# Mutations in a minibinder against a Wolbachia TenA family transcriptional regulator

The target is a TenA family transcriptional regulator from unclassified Wolbachia.

Target sequence: MESFKFYIQQDALFLSDYIRTVLITASKVENCNNITPLIEVAQGAMAIMRVLYNHYFAVYSIDRGEKSLECFNFTNFLLSTSYNDTYEAITILYSCHFIYKVVIDSMKSKIKKNNRYKDWFDFYCGSLVGSGCIALESIVDEYCQKVGVNERSRMLELFGISAQFELDFWNSAYNVSKFNQVPEEH

Starting binder sequence: SFVLLIIEEIMPILRGEIPDDPEYKELEKRVEAAEGASREERLSILHDAFRLFRRYVRRRRRRR

Modelled complex:
Amino acid sequence: MESFKFYIQQDALFLSDYIRTVLITASKVENCNNITPLIEVAQGAMAIMRVLYNHYFAVYSIDRGEKSLECFNFTNFLLSTSYNDTYEAITILYSCHFIYKVVIDSMKSKIKKNNRYKDWFDFYCGSLVGSGCIALESIVDEYCQKVGVNERSRMLELFGISAQFELDFWNSAYNVSKFNQVPEEH
Amino acid sequence: SFVLLIIEEIMPILRGEIPDDPEYKELEKRVEAAEGASREERLSILHDAFRLFRRYVRRRRRRR
């Protein structure tokens, strides 16, 4: 399976649980002005998931499949953390958007016009321009200012853990395209 | 700002691993001015710090 085909399959599975994480966090924020932006983030993710299943799965002949280990670990981490204190939940959502933007930006100059997945990539770039990441940054800064030094240290730890899970998620698609089933026994 | 906290966490790791890298040295200068920088510049600093961190991890094989 090509890397992009595998990634699109796994992202659809990821989005289902990501949406739940966002909605759980939205239910917990104390400042009601932060509820609407989080609902909009969830709505955007639902729109993306619908387009993936209704259009791109057909266009690229993608099976629904099952979660990879990396997808399973990442989604379980997100869901588990979303039930902790709100400052933790918002941190992992911000990490998701920030790392995603970093990865997508790194790919923009590498995707050729004749790449068969270019249409999907342009869709993702258009869908993720701007508003969700700005809103999440504003909310995470609000919590960062309210909490004490121990909580801020925990936020930094969680950002790093979430970032690593997301990078492993992206790398699993890369590894599938390079994958040789030779074990790494030493 | 949370962005600044993340930058402050990453920079010592980069200094320990790639102190002589020209991109790191340029980034270090930008970080010195980060507290007074625009939101966009702070995010750009964080983006570049993270990119260097990924490059360092990719270049270094896992030690046994």

All structures and outcomes described here are model predictions, not experimental measurements.

## S1→V and L46→F

Predicted affinity following S1→V and L46→F turns out lower. In the starting binder, S1 at the N-terminus grazes target D141, and L46 in helix 3 rests against target F98. The variant cannot be placed reliably on the target. A phenylalanine may be too bulky beside F98, but the two mutations cannot be separated. The starting design remains the running best.

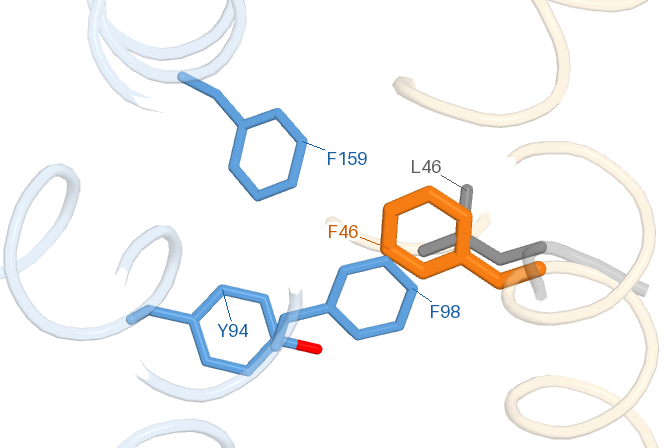
L46→F near target Y94, F98 and F159, with the old side chain gray, the new one orange and target residues blue. Dashes in these pictures mark polar contacts in a single prediction; the text follows the consensus of the predictions, so the two can differ.

## R39→Q

The computed binding call for R39→Q is a loss. R39, in helix 3, lies against target E137 and forms a salt bridge with it. Glutamine is shorter and uncharged, and the variant has no dependable docked position. The charge pair probably helps to locate the binder, and the mutation is dropped.

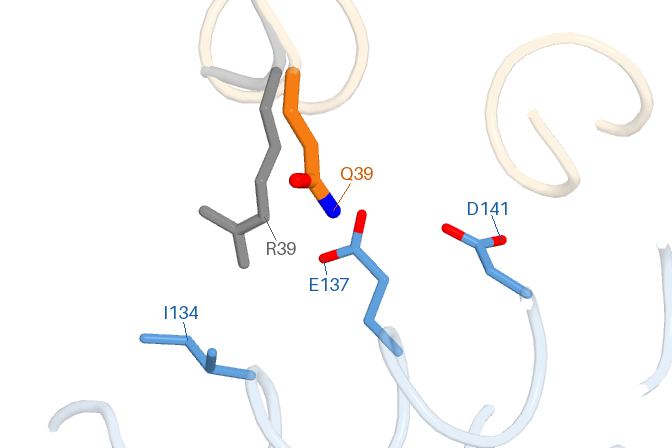
R39→Q near target I134, E137 and D141, with the variant laid onto the earlier design's pose.

## R54→L

With R54→L in place, the target is predicted to be engaged far better than by the running best. R54, in helix 3, touches target L167, whereas leucine meets both L167 and V102. A nonpolar side chain plausibly suits this hydrophobic patch better than a charged one.

Elsewhere, binder H47 gains a hydrogen bond to target D105, and R39 gains one to the backbone of target I134. Binder I6 and F50 lose contact with target L156 and L167, respectively. This variant becomes the running best.

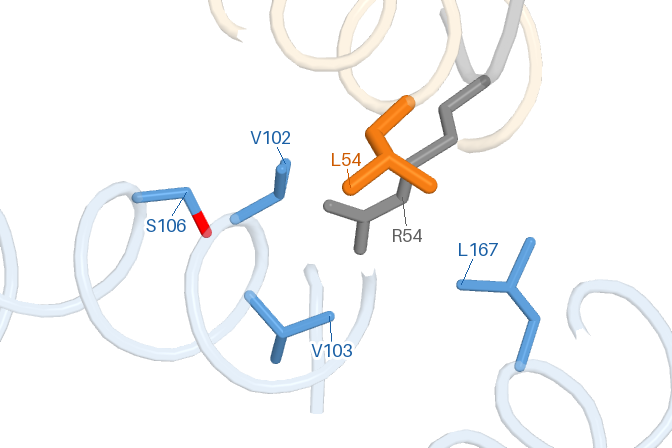
R54→L near target V102, V103, S106 and L167.

## F2→I and H47→R

Under F2→I and H47→R, modelled affinity moves sharply downward. F2, in helix 1, sits among target T91, Y94, V140, C144, M155, L156 and F159, and makes a backbone hydrogen bond to D141. H47, in helix 3, touches target V102 and hydrogen-bonds to D105. No trustworthy complex emerges for the variant. Isoleucine may underfill the pocket, or arginine may fit poorly beside V102. Neither is kept.

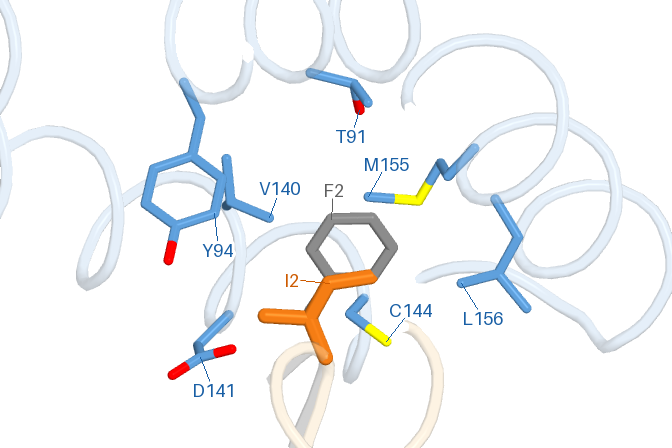
F2→I among target T91, Y94, V140, C144, M155 and L156.

## I6→A

As for I6→A, the binder is expected to end up binding far worse. I6, in helix 1, leans on target F159, while alanine only brushes target L156. Binder F2 also loses contact with target T91. The larger side chain appears both to cover hydrophobic surface and to help seat F2, so isoleucine stays.

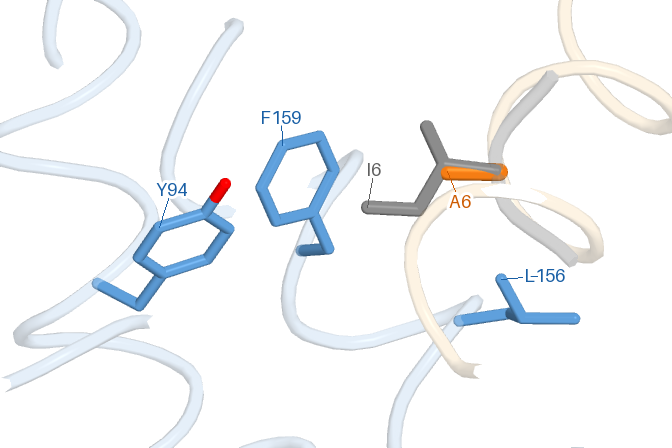
I6→A near target Y94, L156 and F159.

## V3→I and R58→G

Predicted affinity following V3→I and R58→G turns out much lower. Position 3, in helix 1, contacts target E137 as either valine or isoleucine. R58, in helix 3, hydrogen-bonds to target N171, whereas glycine makes no lasting contact. Glycine may also loosen the helix, although a cost from the added bulk at position 3 cannot be excluded. Both are dropped.

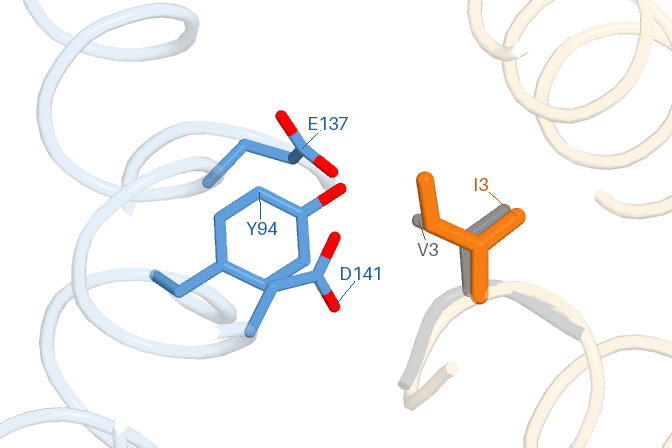
V3→I near target Y94, E137 and D141.

## R39→A and R58→H

The computed binding call for R39→A and R58→H is a large loss. Alanine gives up R39's salt bridge to target E137 and its hydrogen bond to the I134 backbone. H58 exchanges the bond to target N171 for one to Q164 and touches L167. Binder F50 and L54 lose target F159 and V102, respectively. The result agrees with a need for arginine at 39 but does not isolate it, and the variant is discarded.

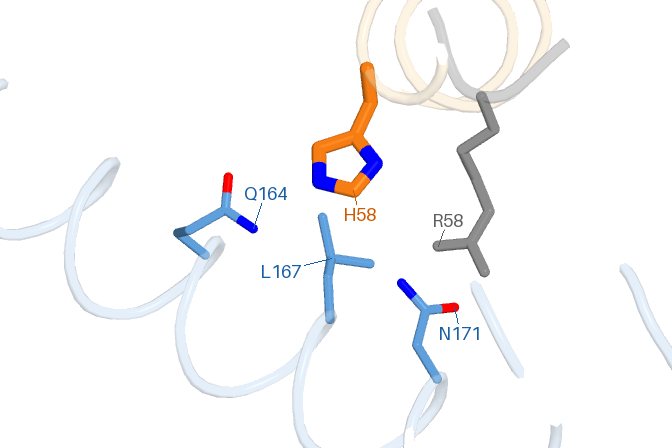
R58→H near target Q164, L167 and N171, with the old binder laid onto the new pose.

## F50→V

With F50→V in place, the target is predicted to be engaged worse than by the running best. F50, in helix 3, spans target F98, I99, V102 and F159, while valine reaches only F98 and V102. Binder L5, L54 and R58 also lose their respective contacts with target L156, V102 and N171. In this background, the smaller side chain seems to leave the interface less well seated, and it is not adopted.

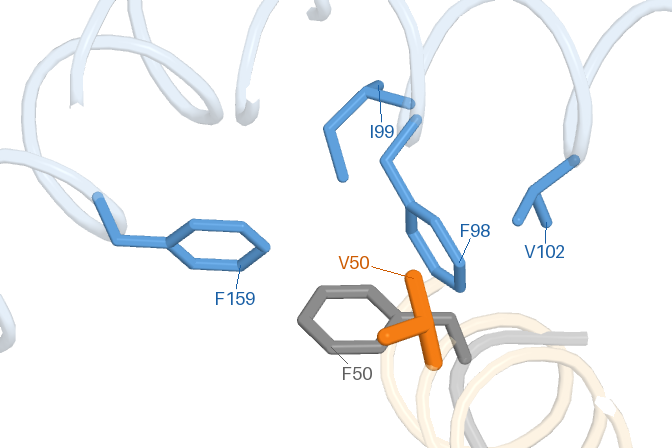
F50→V near target F98, I99, V102 and F159.

## L43→R and R58→Q

Under L43→R and R58→Q, modelled affinity moves upward. In helix 3, L43 merely lies against target E137, whereas arginine forms a salt bridge with it. Q58 lacks the hydrogen bond to target N171 and only skims Q164 and L167. Binder R39 trades its bond to the target I134 backbone for a salt bridge to D141.

Better charge matching at this acidic patch is a plausible explanation, though neither mutation is tested alone. Both enter the running best.

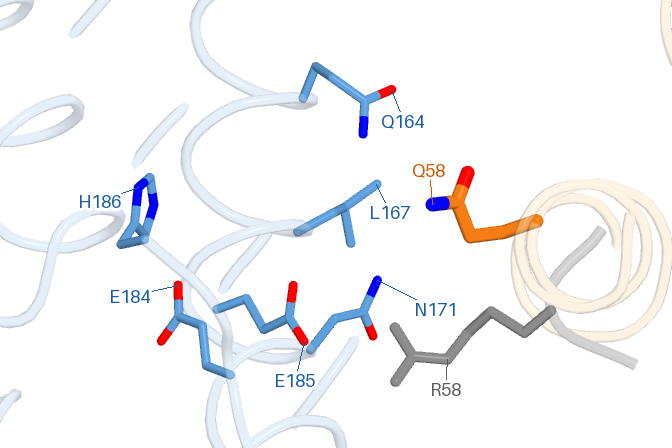
R58→Q near target Q164, L167 and N171.

## L5→E and F50→V

As for L5→E and F50→V, the binder is expected to end up binding better. L5, in helix 1, rests against target R152 and L156. Glutamate makes only light contact with these and C144, and although its charge may suit R152, no salt bridge appears. V50 gives up target I99 but this time retains F159 along with F98 and V102.

Farther along helix 3, binder V57 and R61 gain contact with target L167, and Q58 hydrogen-bonds to N171. Because F50→V alone was unfavorable earlier, its effect may depend on L5→E or on the changes at 43 and 58. Both mutations are carried forward.

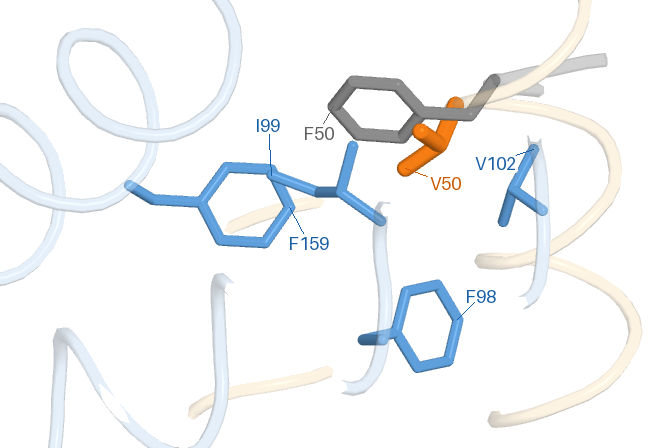
F50→V beside target F98, I99, V102 and F159.

## E9→Y and E32→R

Predicted affinity following E9→Y and E32→R turns out essentially unchanged. E9, in helix 1, grazes target L156, and tyrosine lies against it more fully. Position 32, in helix 2, makes no persistent target contact in either form. Binder L54 gains target I99 and A163, while R61 exchanges target L167 for a hydrogen bond to the Q164 backbone. These shifts bring no clear benefit, and the running best stands.

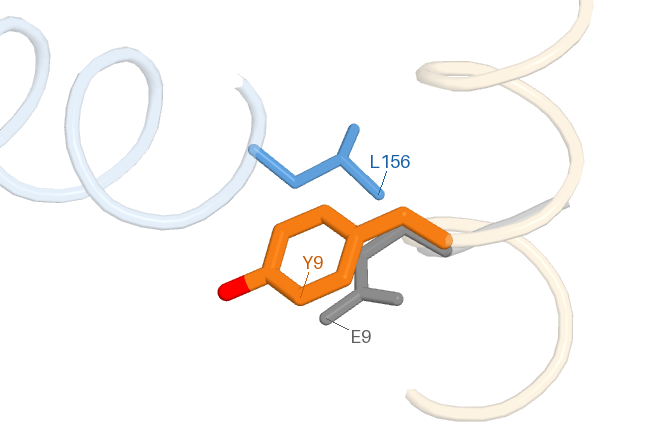
E9→Y near target L156.

## E9→Y and S38→P

The computed binding call for E9→Y and S38→P is a loss. Here tyrosine, like glutamate, only brushes target L156. Position 38, in the loop before helix 3, holds no target contact as serine or proline. Binder V50 loses target F159, and R61 loses L167. Proline might disturb the start of the helix and act indirectly. Neither mutation is retained.

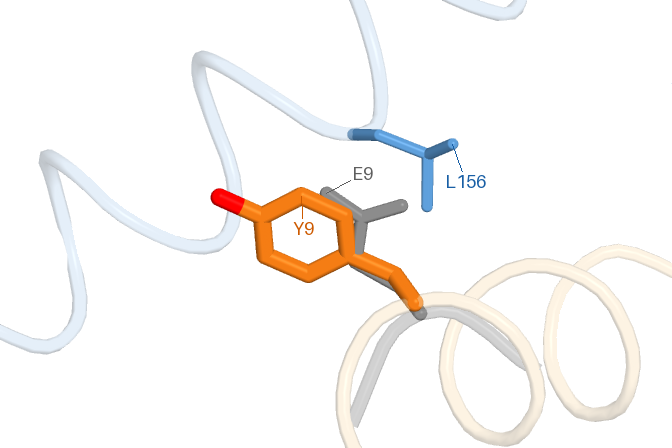
E9→Y beside target L156.

## R43→S and R55→L

With R43→S and R55→L in place, the target is predicted to be engaged worse than by the running best. Serine cannot reproduce R43's salt bridge to target E137 and makes only faint contact with E137 and F98. Position 55, also in helix 3, has no stable target contact before or after. The missing charge pair is the likelier cause, though it is not isolated, and both arginines stay.

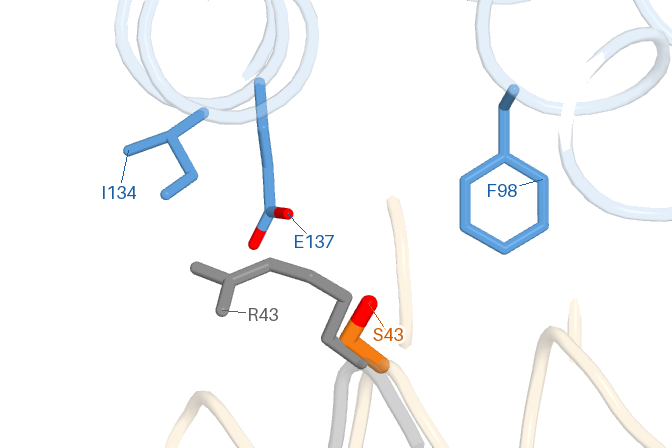
R43→S near target F98, I134 and E137.

## R62→N

Under R62→N, modelled affinity does not move appreciably. Neither side chain at this position, near the end of helix 3, holds a contact with the target, which probably explains the tolerance. The running best keeps arginine.

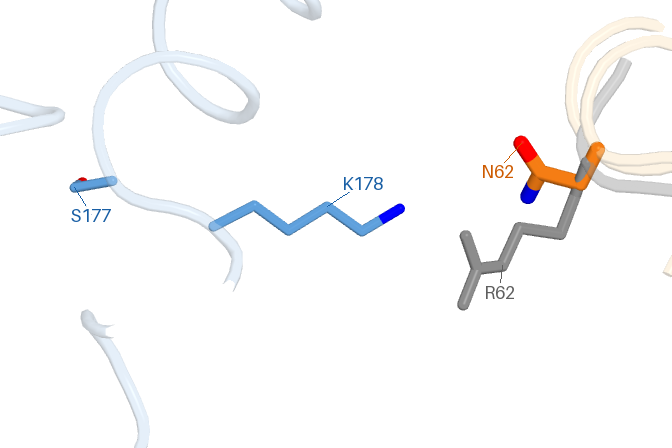
R62→N near target S177 and K178.

## E9→I and L46→I

As for E9→I and L46→I, the binder is expected to end up binding far worse. E9 lightly touches target L156, and L46 rests against target F98, but the variant yields no reliable binding arrangement. Isoleucine branches close to the backbone, which could spoil the fit at F98 or strain either helix. This cannot be assigned to one position, and both mutations are dropped.

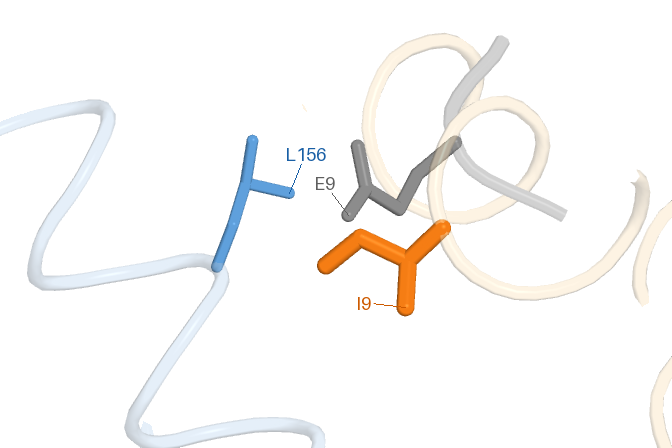
E9→I near target L156.

## E9→Y

Predicted affinity following E9→Y alone turns out about the same. Tyrosine again makes fuller contact with target L156. Binder L54 gains target I99, and R61 swaps target L167 for the Q164 backbone. The mutation is not adopted, but its neutrality points to S38→P as the likely source of the earlier loss with that pair.

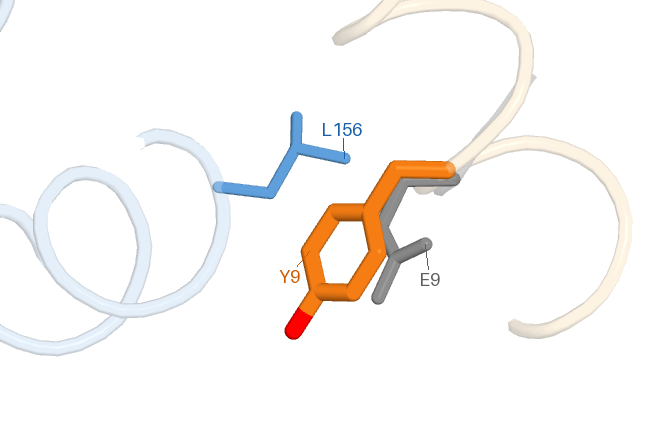
E9→Y next to target L156.

## E8→D and E9→Y

The computed binding call for E8→D and E9→Y is no real change. Position 8, in helix 1, stays clear of the target with either acidic side chain. Y9 lies against target L156, binder L54 gains target I99, and R61 loses target L167. Shortening the side chain at 8 appears to matter little, and the running best is retained.

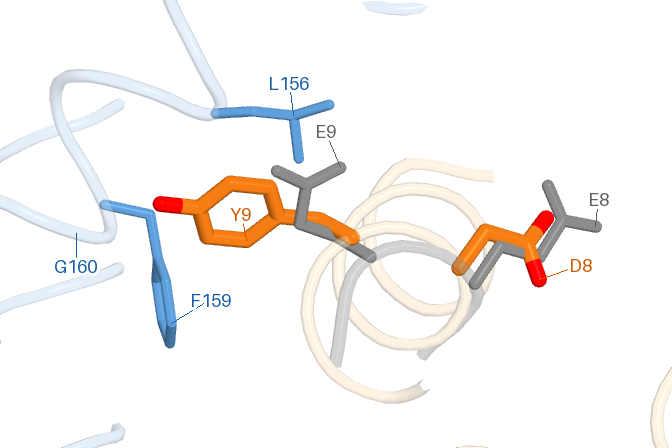
E8→D and E9→Y near target L156, F159 and G160.

## E9→Y and D20→G

With E9→Y and D20→G in place, the target is predicted to be engaged about as well as by the running best. Loop position 20 makes no lasting target contact as aspartate or glycine. Y9 again meets target L156, while binder L54 gains target I99 and R61 loses L167. The loop seems to tolerate glycine, but neither mutation is kept.

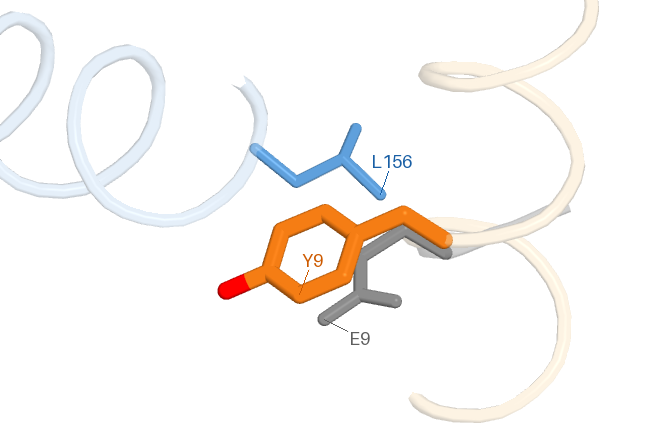
E9→Y close to target L156.

## The final design

The best design overall carries L5→E, L43→R, F50→V, R54→L and R58→Q. It is predicted to bind far better than the starting design, and its interface is modelled with confidence.

Final binder sequence: SFVLEIIEEIMPILRGEIPDDPEYKELEKRVEAAEGASREERRSILHDAVRLFLRYVQRRRRRR

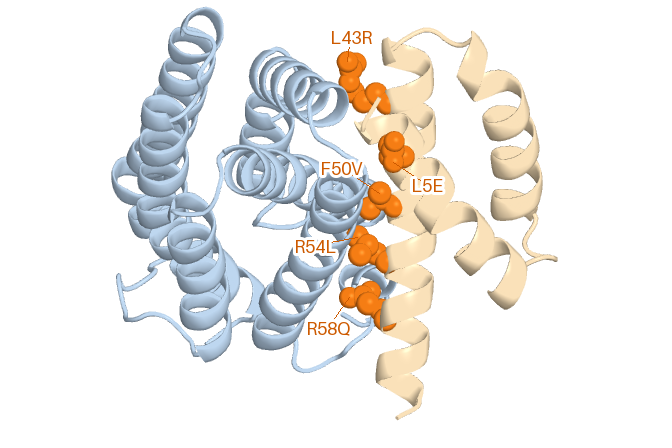
The final complex, with the target pale blue, the binder pale orange and side chains that differ from the start shown as orange spheres.

## What the target wants from a binder

The predictions favor hydrophobic anchors on binder helices 1 and 3. F2 fills the pocket bounded by target Y94, V140, M155 and F159, I6 covers F159, and L46 meets F98. Position 50 is nonpolar and faces target F98, V102 and F159, with valine succeeding only alongside other changes. Leucine is strongly preferred to arginine at 54, although its own contacts do not persist in the final model.

Around this core, the predictions favor arginines at binder 39 and 43 against target E137, with R39 also reaching D141, and H47 bonded to target D105. Toward the C-terminus, binder V57, Q58 and R61 cover target L167, with Q58 bonding to N171 and R61 to Q164 and D168.

The clearest changes to avoid are shrinking I6 to alanine and removing the charge at 39. Replacing F2, L46, H47 or R43, or introducing G58 or P38, also appears unfavorable, though only on the evidence of paired mutations. The changes tried at 8, 20, 32 and 62, like tyrosine at 9, are tolerated but offer no predicted gain.